The starting design is an 84-residue minibinder that lays its first strand along a strand of the target, an AsnC/Lrp ligand binding domain-containing transcription regulator from Cellvibrionales, and rests a helix on the surface alongside. All the structures and binding outcomes here are computed predictions, not measurements.

Target sequence: MDKSDFKFDRVSKRIIQELQKNARISNRDLAEKVNLSPSACLKRTKKLEEQGYIRHYTVELDLNRVCTSVMAMAQLAIGDNRGRAAEVNIEAAIRKLPQAVECFKTSGEYQYLVHFICRDLEEYNEISNRLLEQDLGISRISSNFVLSTPKPFQSYPLGELEWLNDMDERGS

Starting binder sequence: GSYYVATYDKTRFRDGGKLKRRLILHAAYSLDDGSDSGEAKFSLTVDEDDTPTRDAALRRARRAILRVLREYRADEARKRIRAA

Folding the sequences together gives this model.
């Protein structure tokens, strides 16, 4: 168990912000924007990746123009007497499903919200029935089918959020 | 304007020593020009081992959901043609 002594300075924050705008930015252009040499910029970016602050790079697709699919938002309720052991098993089962593209543990009547993308409704029903029929502790699955995605995920609103371990905190 | 609903709850529980499945479906659509609408709404509890009744109910829910999704997609296609 190690305490993190990492702090976000101005350059680290700027690197993250620029990568959110354009993850295909060249290291040369990124270095110019953050006022570092190319070698220093590469080192700083690699450190953010190695420490897990940058998890991975991916692409967003306009999926309905690329594939046919059915999207569902599924709320999962845990049955009585199942508690935290059920949560471990449910989360493990969800992690194994490539069709479950996001999973949130939520407060309230349901304990999970899962975003499913399946090739068709029959696949979704097969998966959701299997989750309900496995002895995972799920008692109810409430499904709402996604009609469209008017605003897909784009980027985190870093300009509206407060940075943890911020070296600039005293300089404000 | 046009209206679309597809909500489907599935519950599995034990009652009196029997394992049961409850299905609650609300699937509906209404086009904004009044030319078509449809609704399927039902609540049904069946024994899990009554496979024919359970599977028939599951197929009924599937058809109703597909109808709403199909009608939404058709309406969106018409809107794109009109905008072009």
């Amino acid at each position: 168990m190690d305490k993190s002594d990492f702090k976000f300075d101005r350059v680290s924050k700027r690197i993250i912000q620029e990568l959110q705008k354009n993850a295909r930015i060249s290291n040369r252009d990124l270095a110019e924007k953050v006022n570092l040499s190319p070698s220093a910029c590469l080192k700083r970016t690699k450190k953010l990746e190695e420490q897990g602050y940058i998890r991975h790079y991916t692409v967003e697709l306009d999926l309905n123009r690329v594939c046919t699919s059915v999207m569902a938002m599924a709320q999962l309720a845990i049955g009585d007497n199942r508690g935290r052991a059920a949560e471990v098993n449910i989360e493990a089962a969800i992690r194994k499903l490539p069709q479950a593209v996001e999973c949130f543990k939520t407060s309230g009547e349901y304990q999970y919200l899962v975003h499913f993308i399946c090739r068709d409704l029959e696949e979704y029903n097969e998966i959701s029935n299997r989750l309900l029929e496995q002895d995972l502790g799920i008692s109810r699955i409430s499904s709402n089918f996604v009609l469209s995605t008017p605003k897909p995920f784009q980027s985190y609103p870093l300009g509206e959020l407060e940075w943890l371990n911020d070296m600039d905190e005293r300089g404000s | 304007g046009s209206y679309y609903v597809a909500t489907y709850d599935k519950t599995r529980f034990r009652d009196g020593g029997k394992l049961k499945r409850r299905l609650i479906l609300h699937a509906a659509y209404s086009l904004d020009d009044g030319s078509d609408s449809g609704e399927a709404k039902f609540s049904l509890t069946v024994d899990e081992d009554d496979t024919p009744t359970r599977d028939a109910a599951l197929r009924r829910a599937r058809r109703a959901i597909l109808r709403v999704l199909r009608e939404y997609r058709a309406d969106e296609a018409r809107k794109r043609i009109r905008a072009a």

The strands pair antiparallel, with backbone hydrogen bonds from binder A6, Y8, K10 and R12 to target F145, S143, I141 and S139, respectively. At one end, binder K10, R12 and R21 reach a helical stretch of the target from S128 to E133. The binder's helix covers target L121 with R62, I65 and L66, and at the far end binder Y4 and Y72 meet target L147. Each candidate is made from the current lead, the best design so far, and compared with it.

The Y8K variant is set against the starting design, and its predicted binding is far inferior. Binder Y8 pairs with target S143 through its backbone, which lysine could also do, yet the variant has no reliable placement on the target. The backbone bond alone cannot explain that; perhaps the ring supports the strand or fills space beside it.

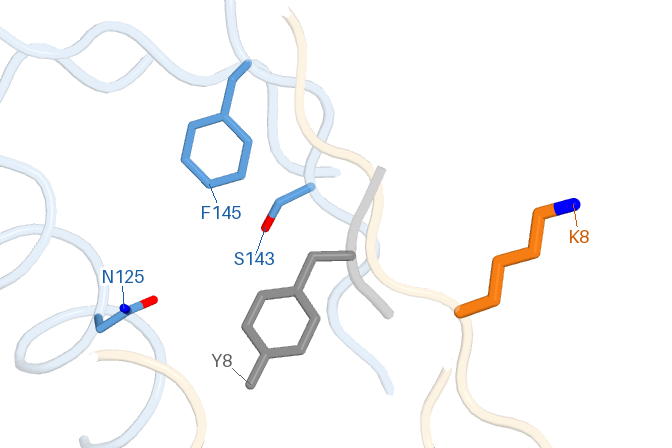
Y8K laid onto the earlier pose, with the old side chain gray, the new one orange, and target N125, S143 and F145 blue. Throughout, dashed lines are the polar contacts of just the one model drawn; the text counts only contacts that most of the models share.

For Y4L against this target, the prediction is unfavorable. Binder Y4, early in the first strand, lies against target L147, and with leucine the docking becomes uncertain. Leucine is still hydrophobic, so the broad face of the ring may be what matters.

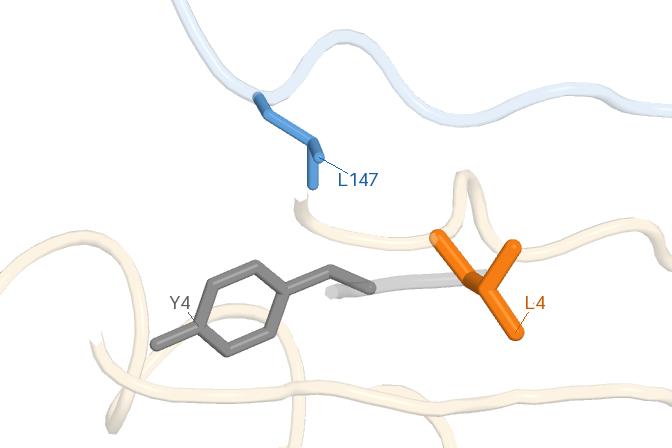
Y4L beside target L147.

If the binder takes on K10A, its engagement with the target is expected to be severely impaired. Besides pairing with target I141, binder K10 hydrogen bonds to S128 and N129 on the target helix. Alanine has neither the reach nor the amino group for that, which probably explains why no convincing complex forms.

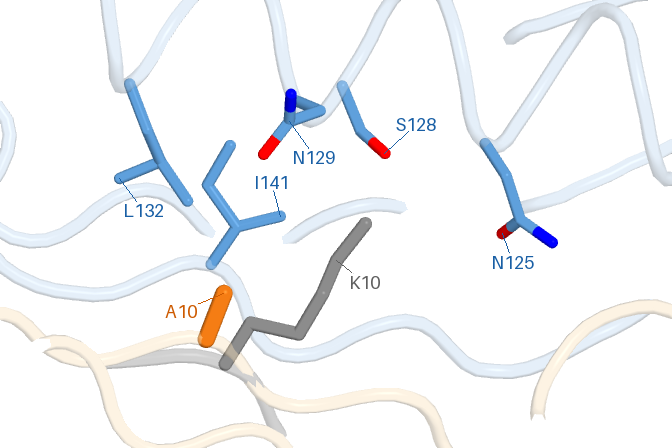
K10A among target N125, S128, N129, L132 and I141.

Predicted binding after T7I is sharply reduced. Binder T7, in the pairing strand, hydrogen bonds to target N144. Isoleucine keeps the branched shape that suits a strand but lacks the hydroxyl, and the binder loses its defined position, suggesting that the polar contact is important.

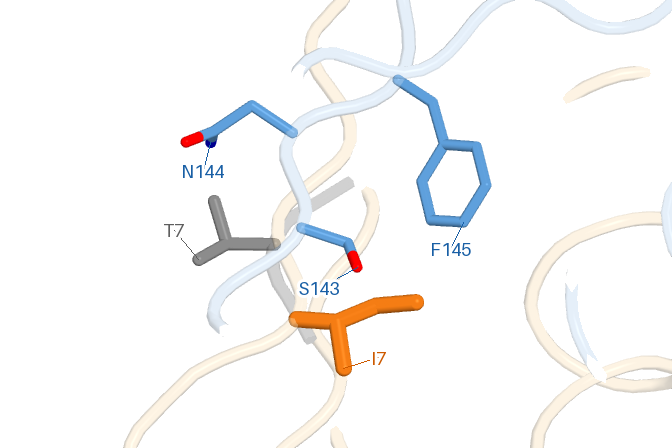
T7I overlaid on the earlier pose, with target S143, N144 and F145.

As for G16K, the binder is predicted to end up binding about as well as before. Position 16 is in a binder loop, where neither glycine nor lysine keeps up any contact with the target. The change is not carried forward.

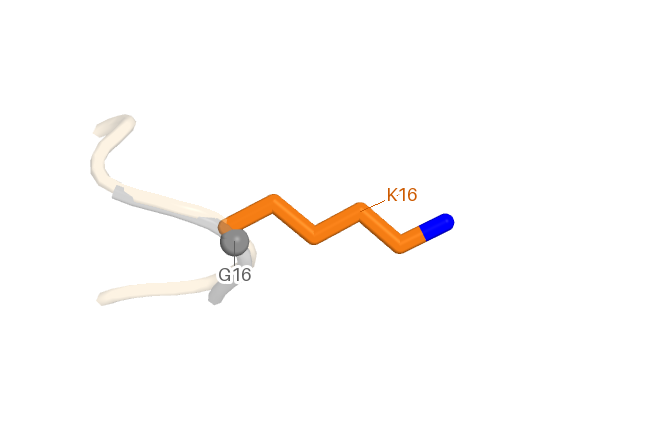
G16K, with no target residue near enough to draw.

In terms of modelled binding, L69A is a large step backward from the current lead. L69 on the binder helix nestles against target V70, while the alanine variant finds no settled position. Trimming the side chain to a methyl group plausibly leaves a gap in the hydrophobic packing.

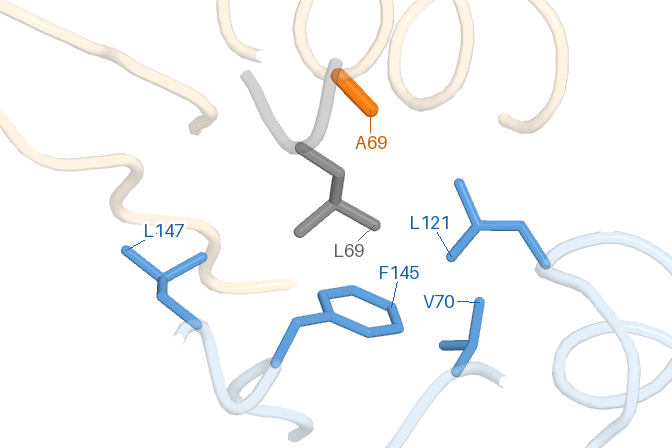
L69A facing target V70, L121, F145 and L147.

Set against the current lead, the D49S variant is indistinguishable in predicted binding. This binder loop position has no lasting contact with the target as either aspartate or serine. Elsewhere binder K10 picks up a hydrogen bond to target N125, without evident benefit, and the starting design remains the current lead.

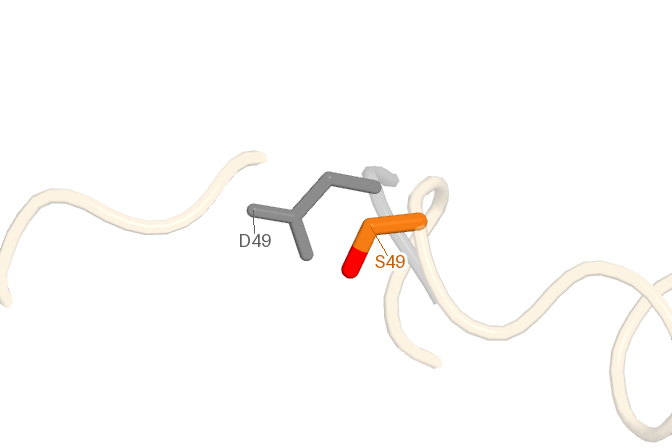
D49S, with no target residue within drawing range.

The prediction for R12P is strongly unfavorable. Binder R12 pairs with target S139, lies along target L132 and E133, and hydrogen bonds to their backbone. With proline the complex is no longer well defined, presumably because it lacks both the long side chain and the amide hydrogen used in strand pairing.

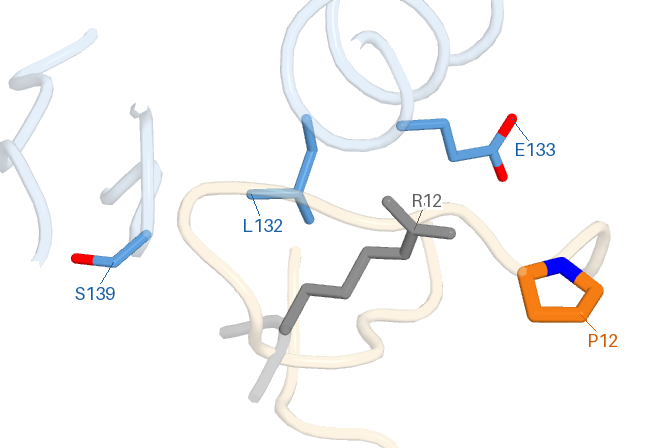
R12P superposed on the earlier pose, near target L132, E133 and S139.

Give the binder R21P, and its engagement is predicted to be badly impaired. From the binder's second strand, R21 hydrogen bonds to target N129, leans on L132 and forms a salt bridge with E133. The variant fails to dock convincingly; proline cannot supply those polar contacts and may also distort the binder's own sheet.

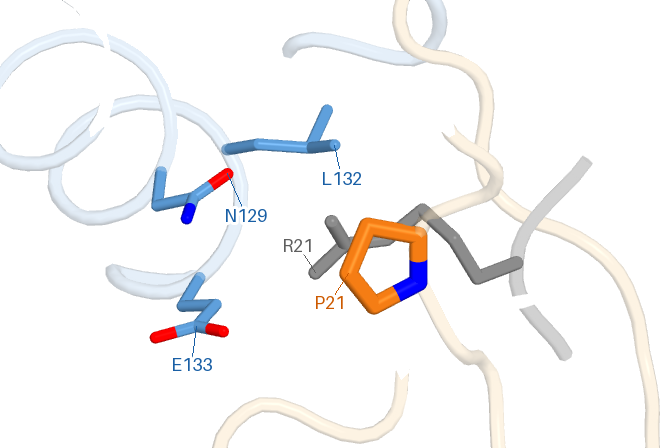
R21P opposite target N129, L132 and E133.

After R73L, computed binding is greatly reduced. R73 on the binder helix donates a hydrogen bond to the backbone of target S69, in a loop. Leucine's side chain has no donor, and the placement becomes unreliable, so this bond may help tether that end of the starting design's helix.

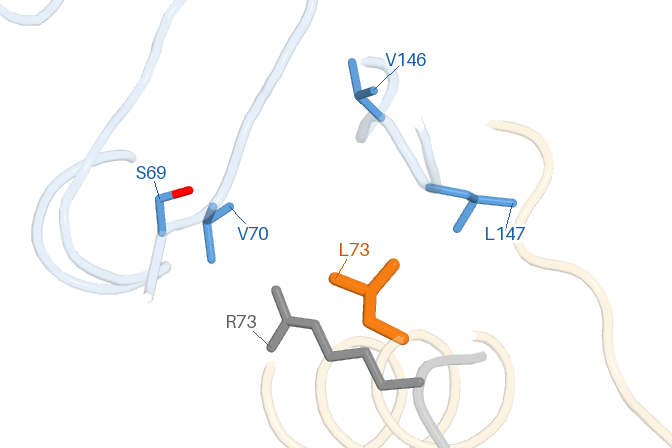
R73L laid onto the earlier pose, with target S69, V70, V146 and L147.

As for D9P, the binder ends up binding far worse in the prediction. Binder D9 sits against target S142 and hydrogen bonds to it, midway along the paired strands. Proline removes the carboxylate and probably bends the strand as well, and either could account for the lack of a clear binding mode.

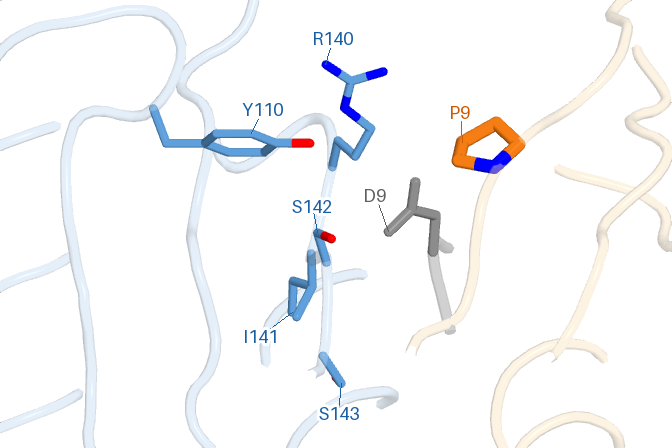
D9P overlaid on the earlier pose, beside target Y110 and R140 through S143.

For predicted binding, R12M is neither a gain nor a loss. Methionine gives up arginine's hydrogen bonds to the target helix and its contact with target E133, but still rests on L132 and pairs with S139. Those retained contacts look like the essential part of this position's job. The current lead keeps its arginine.

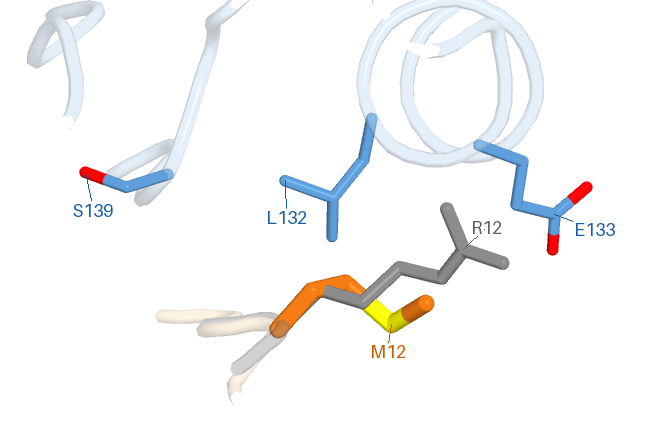
R12M with target L132, E133 and S139.

When the Y8N variant is compared with the current lead, its computed binding is much inferior. Asparagine could in principle keep the backbone pairing with target S143, but no dependable arrangement emerges. With lysine and asparagine both failing, the likely need is for tyrosine's bulk or aromatic surface, though the contacts do not show why.

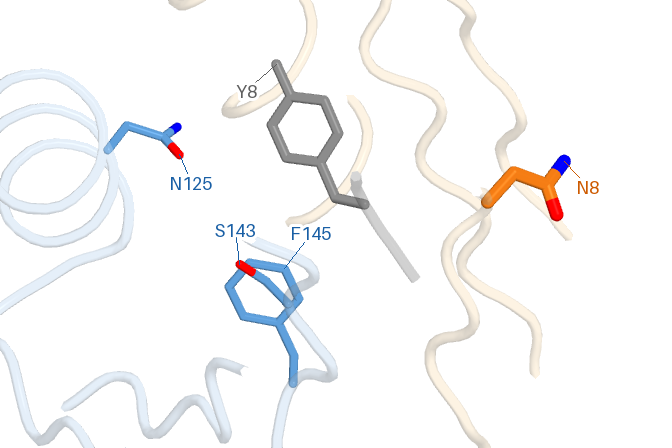
Y8N superposed on the earlier pose, near target N125, S143 and F145.

R12S, for this target, is predicted to be highly unfavorable. Serine has an ordinary backbone available to target S139, yet the binder's position becomes uncertain. Since methionine is tolerated and serine and proline are not, binder position 12 seems to need a side chain long enough to cover target L132, charged or otherwise.

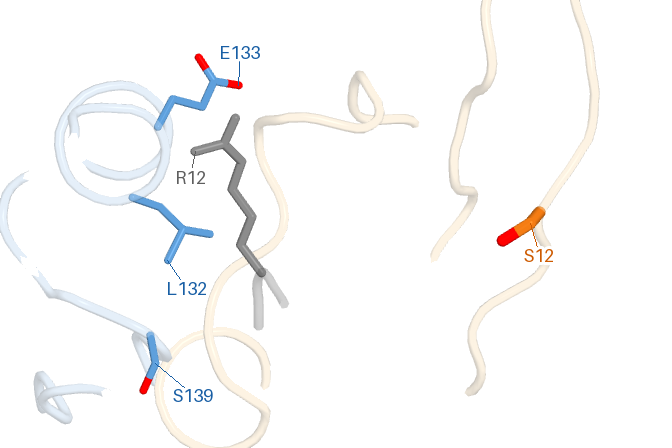
R12S laid onto the earlier pose, beside target L132, E133 and S139.

If the binder takes on L58E, its engagement is expected to be greatly enhanced. L58 on the binder helix only grazes target N129, whereas glutamate hydrogen bonds to N125 and N129 and fits against N125. Binder K10 also gains bonds to the side chain and backbone of target N125, while binder R12 stops resting on target E133. A carboxylate probably suits these asparagine amides much better than leucine does, and may help position K10. L58E becomes the current lead.

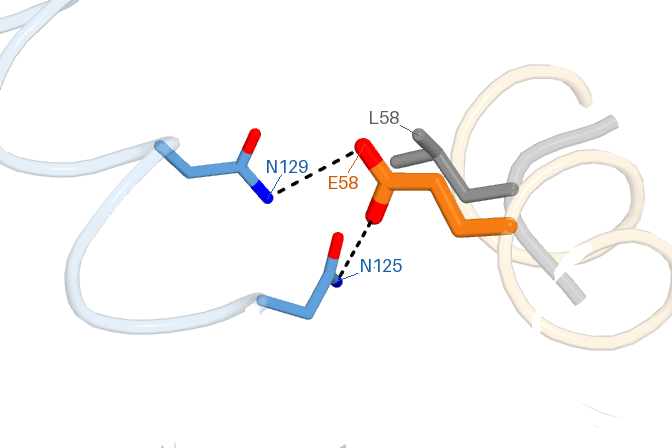
L58E facing target N125 and N129.

Modelled binding after I65Y, added to L58E, is reduced. On the binder helix, tyrosine contacts target L121 and F145 just as isoleucine does, but binder E58 loses its hydrogen bond to target N125. The larger ring may nudge the helix enough to disturb that contact. Isoleucine stays.

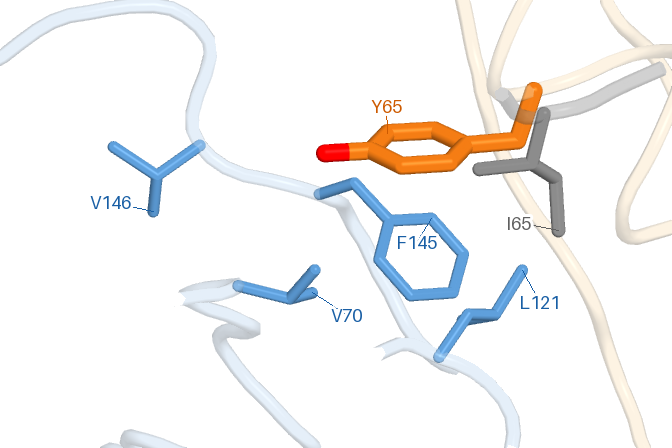
I65Y among target V70, L121, F145 and V146.

As for L69T, the binder is expected to bind about as well as before. In the current lead, binder L69 only brushes target F145, V146 and L147, and threonine keeps a glancing contact with L147. Threonine may fill enough space where alanine does not, or the position may matter less with E58 present; the different backgrounds leave this open. Leucine is retained.

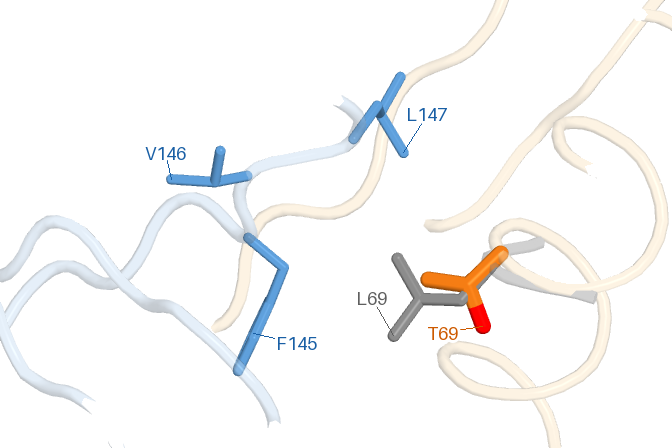
L69T near target F145, V146 and L147.

In terms of predicted binding, L66R is an improvement over the current lead. Arginine on the binder helix keeps leucine's contact with target L121 and adds a salt bridge to target E122, which binder R62 now bridges as well. Its aliphatic stem and charged tip seem well matched to a hydrophobic residue with an acidic neighbor. The change is kept.

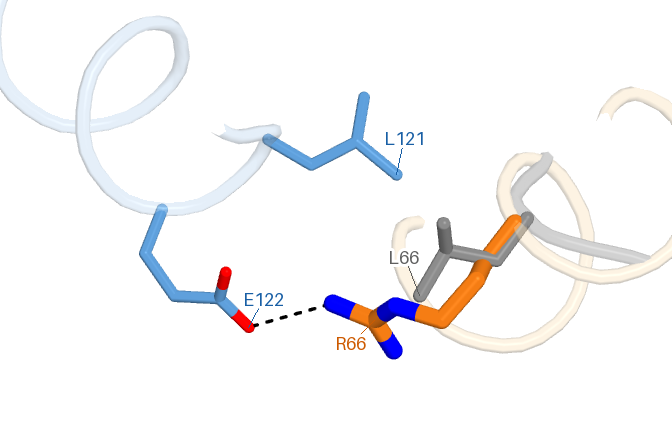
L66R beside target L121 and E122.

The best design overall is L58E/L66R, with a confidently modelled interface and far better predicted binding than the start.

Its sequence: GSYYVATYDKTRFRDGGKLKRRLILHAAYSLDDGSDSGEAKFSLTVDEDDTPTRDAAERRARRAIRRVLREYRADEARKRIRAA

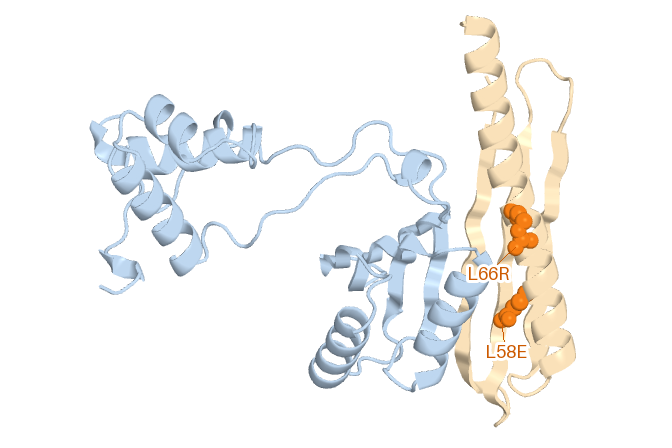
The whole final complex, with the target pale blue, the binder pale orange, and the changed side chains E58 and R66 as orange spheres.

What the predictions favor against this target is, first, an intact binder strand paired with target S139 through F145. Along it they prefer tyrosine at binder positions 4 and 8, a hydroxyl at 7 for target N144, and a long hydrogen bond donor at 10 for target N125, S128 and N129. Binder position 12 needs the length to reach target L132, but apparently no charge. In the best design, binder D9 also engages target R140 and S142, and binder R21 and R54 form salt bridges with target E133. Binder E48 stays close to that same acidic residue, a possible repulsion that no candidate tests.

On the binder helix, the predictions favor matching each patch of the target: glutamate at 58 for target N125 and N129, a compact hydrophobic residue at 65 for target L121 and F145, and arginines at 62 and 66 that cover target L121 while reaching E122. Binder Y72 holds its place against target L147 and S148. Alanine at binder position 69 and leucine at 73 are both costly in the starting design, although neither position is prominent in the final interface. The other things to avoid are proline in the contacting strands, shortening side chains that reach the target helix, replacing hydrogen bonding groups with hydrocarbon, and a bulky ring at 65. The loop changes tried away from the interface make no appreciable difference to predicted binding.